Client: The target is the biotin carboxyl carrier protein subunit of Bradyrhizobium acetyl-CoA carboxylase: MPDIRIVTEVAGRVCAIPVQVGGSVADGDDVAIVEAMKMEIPVPSPAAGTIKSLLVKLDDVVAEGQAIAIVAS

The starting antibody Fv is: VH: EVQLVESGGGLVKPGGSLRLSCAASGFTIGDYTLHWVRQTPEKRLEWVATIRDGDGDTYFPDSVKGRFTISRDNAKNSLYLQMNSLRAEDTAVYYCARENLSDGDILITYVDVWGQGTTVTVSS VL: DIVMTQTPLSLSVTPGQPASISCKSSQRPQKRKVFKIYNWYLQKPGQSPQLLIYYKTYRASGVPDRFSGSGSGTDFTLKISRVEAEDVGVYYCMQHTYSSITFGGGTKVEIK

Structure prediction before any mutation:
Amino acid sequence: MPDIRIVTEVAGRVCAIPVQVGGSVADGDDVAIVEAMKMEIPVPSPAAGTIKSLLVKLDDVVAEGQAIAIVAS
Amino acid sequence: EVQLVESGGGLVKPGGSLRLSCAASGFTIGDYTLHWVRQTPEKRLEWVATIRDGDGDTYFPDSVKGRFTISRDNAKNSLYLQMNSLRAEDTAVYYCARENLSDGDILITYVDVWGQGTTVTVSS
Amino acid sequence: DIVMTQTPLSLSVTPGQPASISCKSSQRPQKRKVFKIYNWYLQKPGQSPQLLIYYKTYRASGVPDRFSGSGSGTDFTLKISRVEAEDVGVYYCMQHTYSSITFGGGTKVEIK
Repeated sequence: MPDIRIVTEVAGRVCAIPVQVGGSVADGDDVAIVEAMKMEIPVPSPAAGTIKSLLVKLDDVVAEGQAIAIVAS
Repeated sequence: EVQLVESGGGLVKPGGSLRLSCAASGFTIGDYTLHWVRQTPEKRLEWVATIRDGDGDTYFPDSVKGRFTISRDNAKNSLYLQMNSLRAEDTAVYYCARENLSDGDILITYVDVWGQGTTVTVSS
Repeated sequence: DIVMTQTPLSLSVTPGQPASISCKSSQRPQKRKVFKIYNWYLQKPGQSPQLLIYYKTYRASGVPDRFSGSGSGTDFTLKISRVEAEDVGVYYCMQHTYSSITFGGGTKVEIK
């Protein structure tokens, strides 16, 4: 089963990470939160799985389409 | 030891003004998002103001927008709430509160420290 | 507008028995999903509110494990597995976003 790359749809600053490596996520669960335009915008997992790796840290500036995490399903 | 101590409450007539102060110790006030929250005589908690860390953007509910302003003085390590055009429904205990990053398994912010409160009574 | 509906309004509990408090969030439809944080606070008599649970289920430091939070979507529950005399006070749920905070109406817990 291929790993799933979790990408952000918006550019901004990572302001929260409500998961940890090795933790479980369900379909639609928030993996990271990006602050942009005075909003906090969730980056959800599109499927259930386990967080294999986090590719960003708190306060990182990310671009639209940038990978945030890898989920093993 | 992190502390917040409010002062400046009192009795004021409708239409009057008060300025509340919140002295912080144990942390640098400019590094944190800060809030004012009031507790009515009916024991309801109502948020009334926020000042964000960083650029210092401010936010207010519609019930107080245009009447209340929030500010900080980093040199005095203090937060202020200026209340104008006071109404009877503004009668409450006013708390200042700090938002901080969690120290556990996940990285999110929450309101972690509250002051002791200062009482404002708006009455004819 | 956000409304946080908290039930029951009061509880009278025999010491050692469980208690359960419910909170439901309602909000006008929005075009974009925004991050929301749900917390639980206890205000003991004569004290300021103190954090019990953050982000639905995480106990704050020093909070006994008899307190637990759960929930999904807009429905959240605080449970006390065995109520003790020190647990008396008013419990509040809270929704927190980047630009706003909303509290539930409170639940008074008493020992009978």

Where do they meet?

Consultant: On strands and loops around target Ala16 to Gln20 and Lys38 to Pro42, with Asp30, Ile33 and Leu58 contributing. CDR-H3 covers much of the first stretch, and CDR-L1 much of the second. HC and LC mark the antibody's heavy and light chains, each numbered sequentially. Every structure and outcome here is a computed prediction rather than a laboratory measurement. Each step is compared with the reference, the best design so far.

Client: Is the predicted effect of LC F35Y on affinity positive, negative, or null?

Consultant: Negative. In CDR-L1, LC Phe35 rests against target Ile33 and Glu40 and shares a backbone hydrogen bond with the latter. The variant cannot be placed reliably, so a cost for burying the added hydroxyl is only an inference.

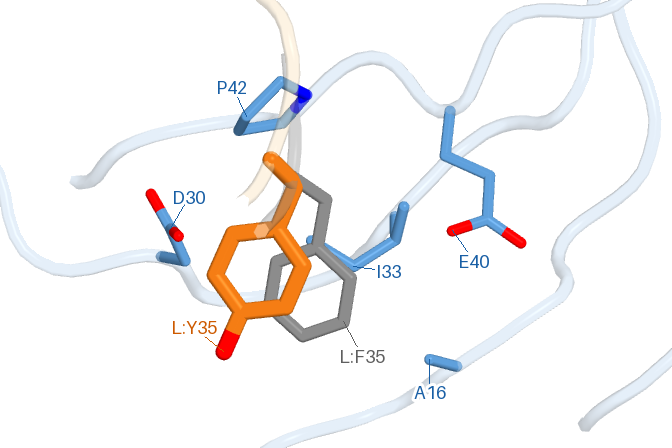
LC F35Y overlaid on the reference pose, with the old side chain gray, the new one orange, and target Ala16, Asp30, Ile33, Glu40 and Pro42 blue. Each close-up shows one of several predicted models, with close polar atoms joined by dashes; a bond that most other predictions lack is treated as absent in the text.

Client: Is the HC D105P variant predicted to be a stronger binder?

Consultant: Yes, stronger, and it becomes the reference. Both residues lie against target Gln20, so the contacts don't explain the gain. Proline restricts the backbone and may steady CDR-H3 in a suitable shape.

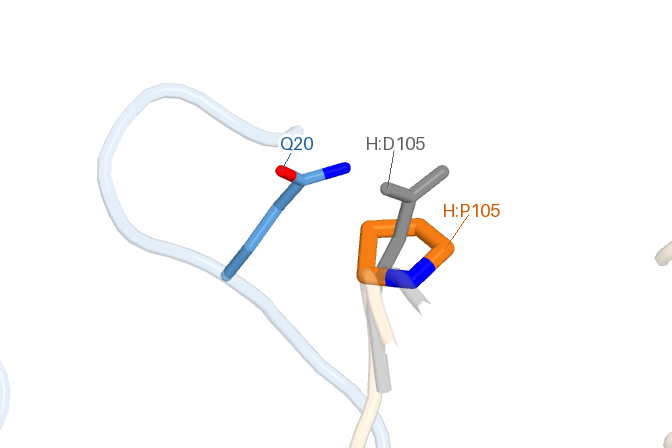
HC D105P beside target Gln20.

Client: Is LC V34Y expected to let the binder engage the target more strongly?

Consultant: No, less strongly. LC Val34 in CDR-L1 only grazes target Met39, Glu40 and Pro42. Tyrosine may be too bulky here, though the variant has no dependable modelled arrangement to confirm that.

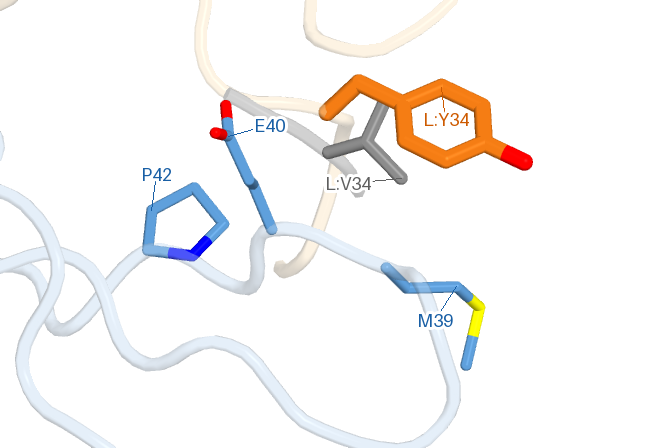
LC V34Y with target Met39, Glu40 and Pro42.

Client: Does LC R32I have a positive, negative, or null effect on computed affinity?

Consultant: Strongly positive, so it carries forward. In CDR-L1, the arginine leans on target Ile41, whereas isoleucine meets Met39. An uncharged, hydrophobic side chain plausibly suits that nonpolar patch better. Elsewhere, HC Arg52 gains a salt bridge to target Glu40, LC Tyr98 trades target Glu35 for Met39, and LC Phe35 loses its packing against Glu40, so the benefit may not be purely local.

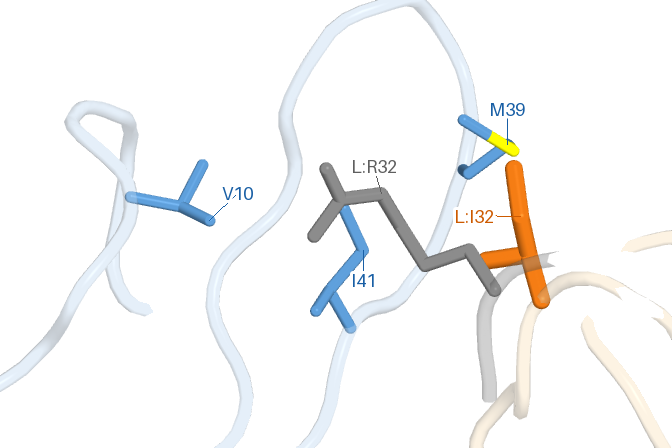
LC R32I with target Val10, Met39 and Ile41.

Client: Is the HC I106W variant a stronger binder in the predictions?

Consultant: No, far weaker. HC Ile106 in CDR-H3 fits against target Pro18 and Val19. Tryptophan's large ring system may not fit the same space, but no trustworthy pose emerges to show this.

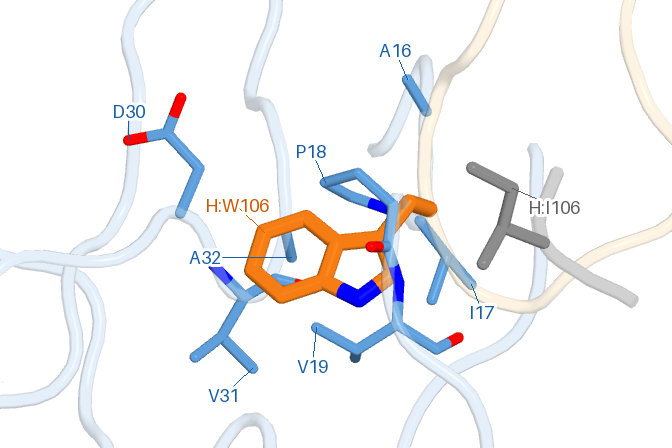
HC I106W overlaid on the reference pose, with target Ala16 to Val19 and Asp30 to Ala32.

Client: Will LC I37K let the modelled binder engage more strongly?

Consultant: Yes, much more strongly, and this is the new reference. Neither residue keeps a consistent contact with the target, so direct contacts offer no explanation. Lysine might influence the shape of CDR-L1 or complement the target's acidic residues from a distance.

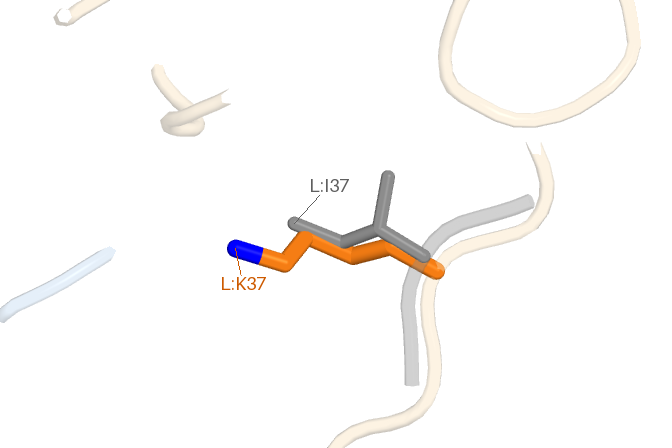
LC I37K, with no target residue near enough to be drawn.

Client: What about HC D55E: is its predicted effect on affinity positive, negative, or null?

Consultant: Essentially null, so the reference keeps aspartate. HC Asp55 in CDR-H2 hardly reaches target Lys38, while the longer glutamate forms a salt bridge with it. The cost of shedding water and ordering a flexible side chain may cancel that attraction.

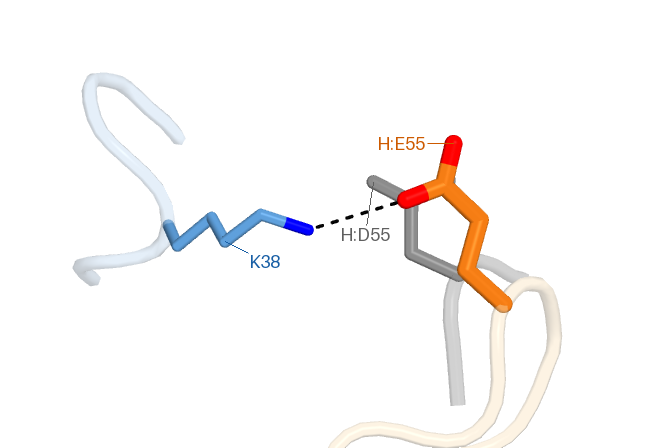
HC D55E beside target Lys38.

Client: Is the LC F35R variant expected to bind more tightly?

Consultant: No, it is predicted to be much weaker. LC Phe35 now sits against target Ala16, Pro18 and Ile33. Arginine keeps the Ile33 contact and the backbone bond to target Glu40, but exchanges Ala16 and Pro18 for Pro42 and a salt bridge with Asp30. Nearby packing shifts, and HC Arg52 loses its bridge to target Glu40. The new charge pair apparently cannot replace a ring on a hydrophobic patch.

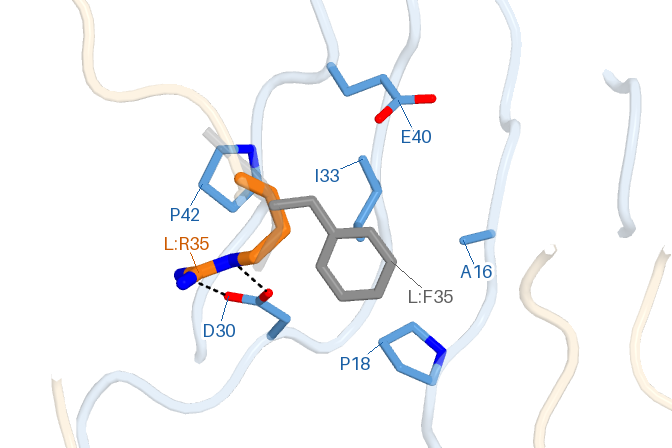
LC F35R with target Ala16, Pro18, Asp30, Ile33, Glu40 and Pro42.

Client: Will HC P105D strengthen the computed binding?

Consultant: No, it weakens it. Restoring aspartate preserves the contact with target Gln20. This agrees with the earlier step here, and suggests proline helps through loop shape or removal of a negative charge.

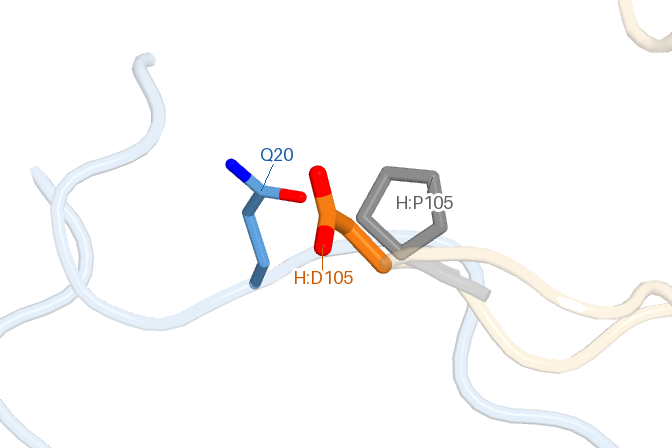
HC P105D beside target Gln20.

Client: Is the modelled effect of LC Y55W on affinity positive, negative, or null?

Consultant: Negative. Both rings at this CDR-L2 position lie against target Pro18, leaving the difference unexplained by contacts. Aromatic faces pair well with proline, and tyrosine's size may simply fit better.

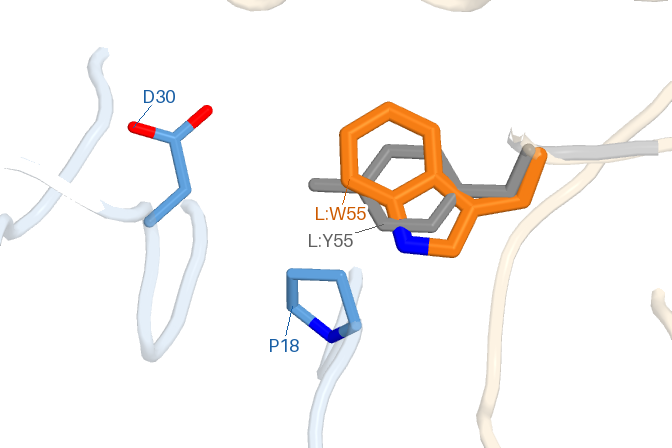
LC Y55W with target Pro18 and Asp30.

Client: Does HC I106N make a stronger predicted binder?

Consultant: No, a far weaker one. Asparagine still touches target Pro18 but loses Val19, and neighbouring HC Leu107 loses its backbone hydrogen bond to target Ile17. Among other shifts, LC Lys37 gains a salt bridge to target Glu40, without rescuing the variant. Taken with tryptophan, this suggests the position needs both hydrophobicity and moderate size.

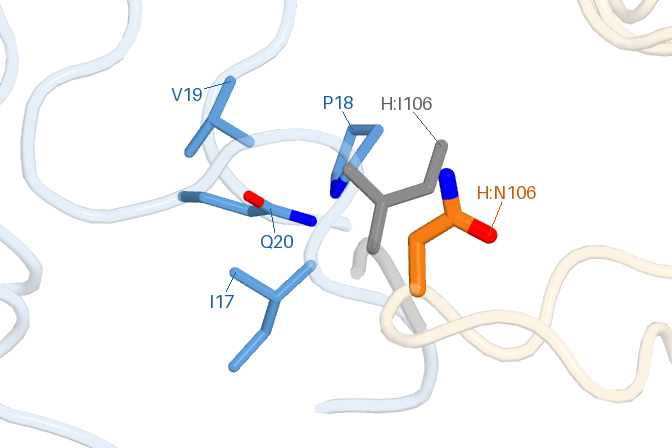
HC I106N with target Ile17, Pro18, Val19 and Gln20.

Client: Should we expect LC Y55R to let the binder engage more strongly?

Consultant: No, far less strongly. Tyrosine's packing against target Pro18 gives way to glancing contact with Pro18 and Asp30, with no salt bridge. Losing the aromatic face probably explains why this substitution costs more than tryptophan does.

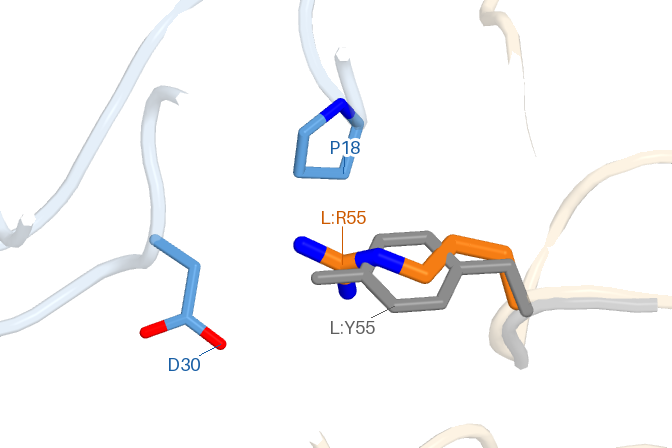
LC Y55R with target Pro18 and Asp30.

Client: Is HC Y59F positive, negative, or null for predicted affinity?

Consultant: Negative. HC Tyr59 in CDR-H2 brushes target Lys38, while phenylalanine makes no lasting target contact. The variant falls behind even though LC Phe35 gains packing with target Glu40 and LC Tyr98 regains target Glu35. The hydroxyl may support the local polar environment, but so light a contact is thin evidence.

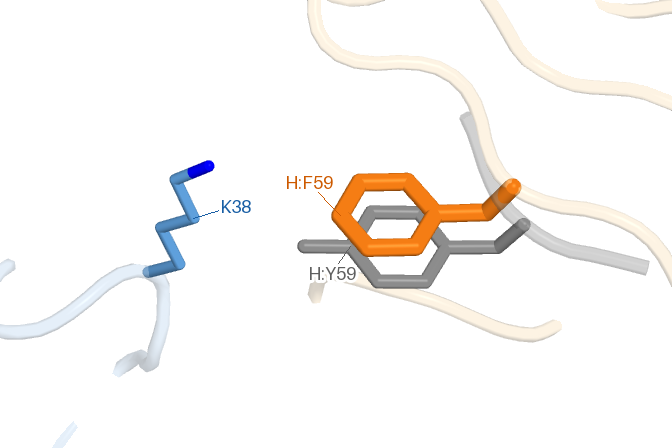
HC Y59F beside target Lys38.

Client: Is the LC K33H variant computed to be a stronger binder?

Consultant: No, weaker. In the starting design, LC Lys33 in CDR-L1 forms a salt bridge with target Asp30, but in the reference it only skims target Glu40, Ile41 and Pro42, as does histidine. The contacts don't distinguish them, though reduced positive charge near an acidic target might matter.

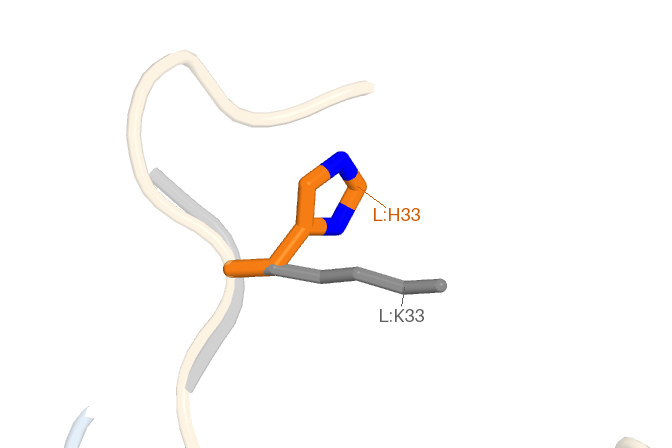
LC K33H, with no target residue within drawing range.

Client: Will LC V34G give stronger engagement in the predictions?

Consultant: No, weaker. Both residues only graze target Glu40 and Pro42. With glycine, however, target Glu40 loses its backbone bond to LC Phe35 and its salt bridge to HC Arg52, despite gaining packing from LC Phe35. LC Tyr98 also swaps target Met39 for a hydrogen bond to Glu35. Glycine may loosen CDR-L1, which together with the tyrosine result suggests valine offers support without excess bulk.

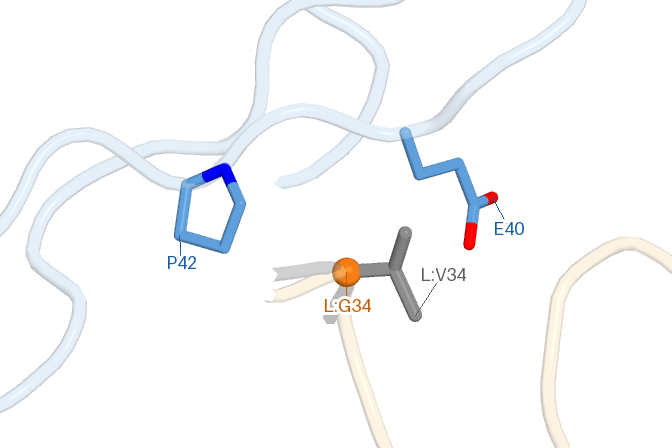
LC V34G with target Glu40 and Pro42.

Client: Which design ranks highest overall?

Consultant: The one carrying HC D105P, LC R32I and LC I37K. Its interface is confidently modelled, and it is predicted to bind far better than the start: VH: EVQLVESGGGLVKPGGSLRLSCAASGFTIGDYTLHWVRQTPEKRLEWVATIRDGDGDTYFPDSVKGRFTISRDNAKNSLYLQMNSLRAEDTAVYYCARENLSDGPILITYVDVWGQGTTVTVSS VL: DIVMTQTPLSLSVTPGQPASISCKSSQRPQKIKVFKKYNWYLQKPGQSPQLLIYYKTYRASGVPDRFSGSGSGTDFTLKISRVEAEDVGVYYCMQHTYSSITFGGGTKVEIK

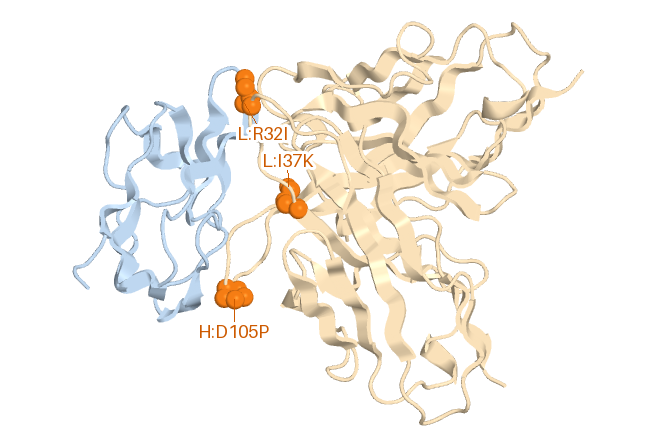
The whole final complex, with the target pale blue, the binder pale orange, and side chains that differ from the start as orange spheres.

Client: What does this target want from a binder?

Consultant: The predictions favor well-fitted hydrophobic cover around target Pro18: isoleucine at HC 106, phenylalanine at LC 35 and tyrosine at LC 55, with HC Ile108 alongside. They also favor isoleucine over arginine at LC 32, against target Met39. Backbone hydrogen bonds join HC Leu107 to target Ile17 and LC Phe35 to target Glu40, while HC Arg52 and HC Asp57 pair with target Glu40 and Lys38, respectively.

Supporting positions matter too. The predictions prefer proline at HC 105, tyrosine at HC 59, valine at LC 34, and lysine at LC 33 and LC 37, although most make little direct contact. They argue against extra bulk or polarity around target Pro18, against glycine or tyrosine at LC 34, and against giving up hydrophobic packing for a new salt bridge.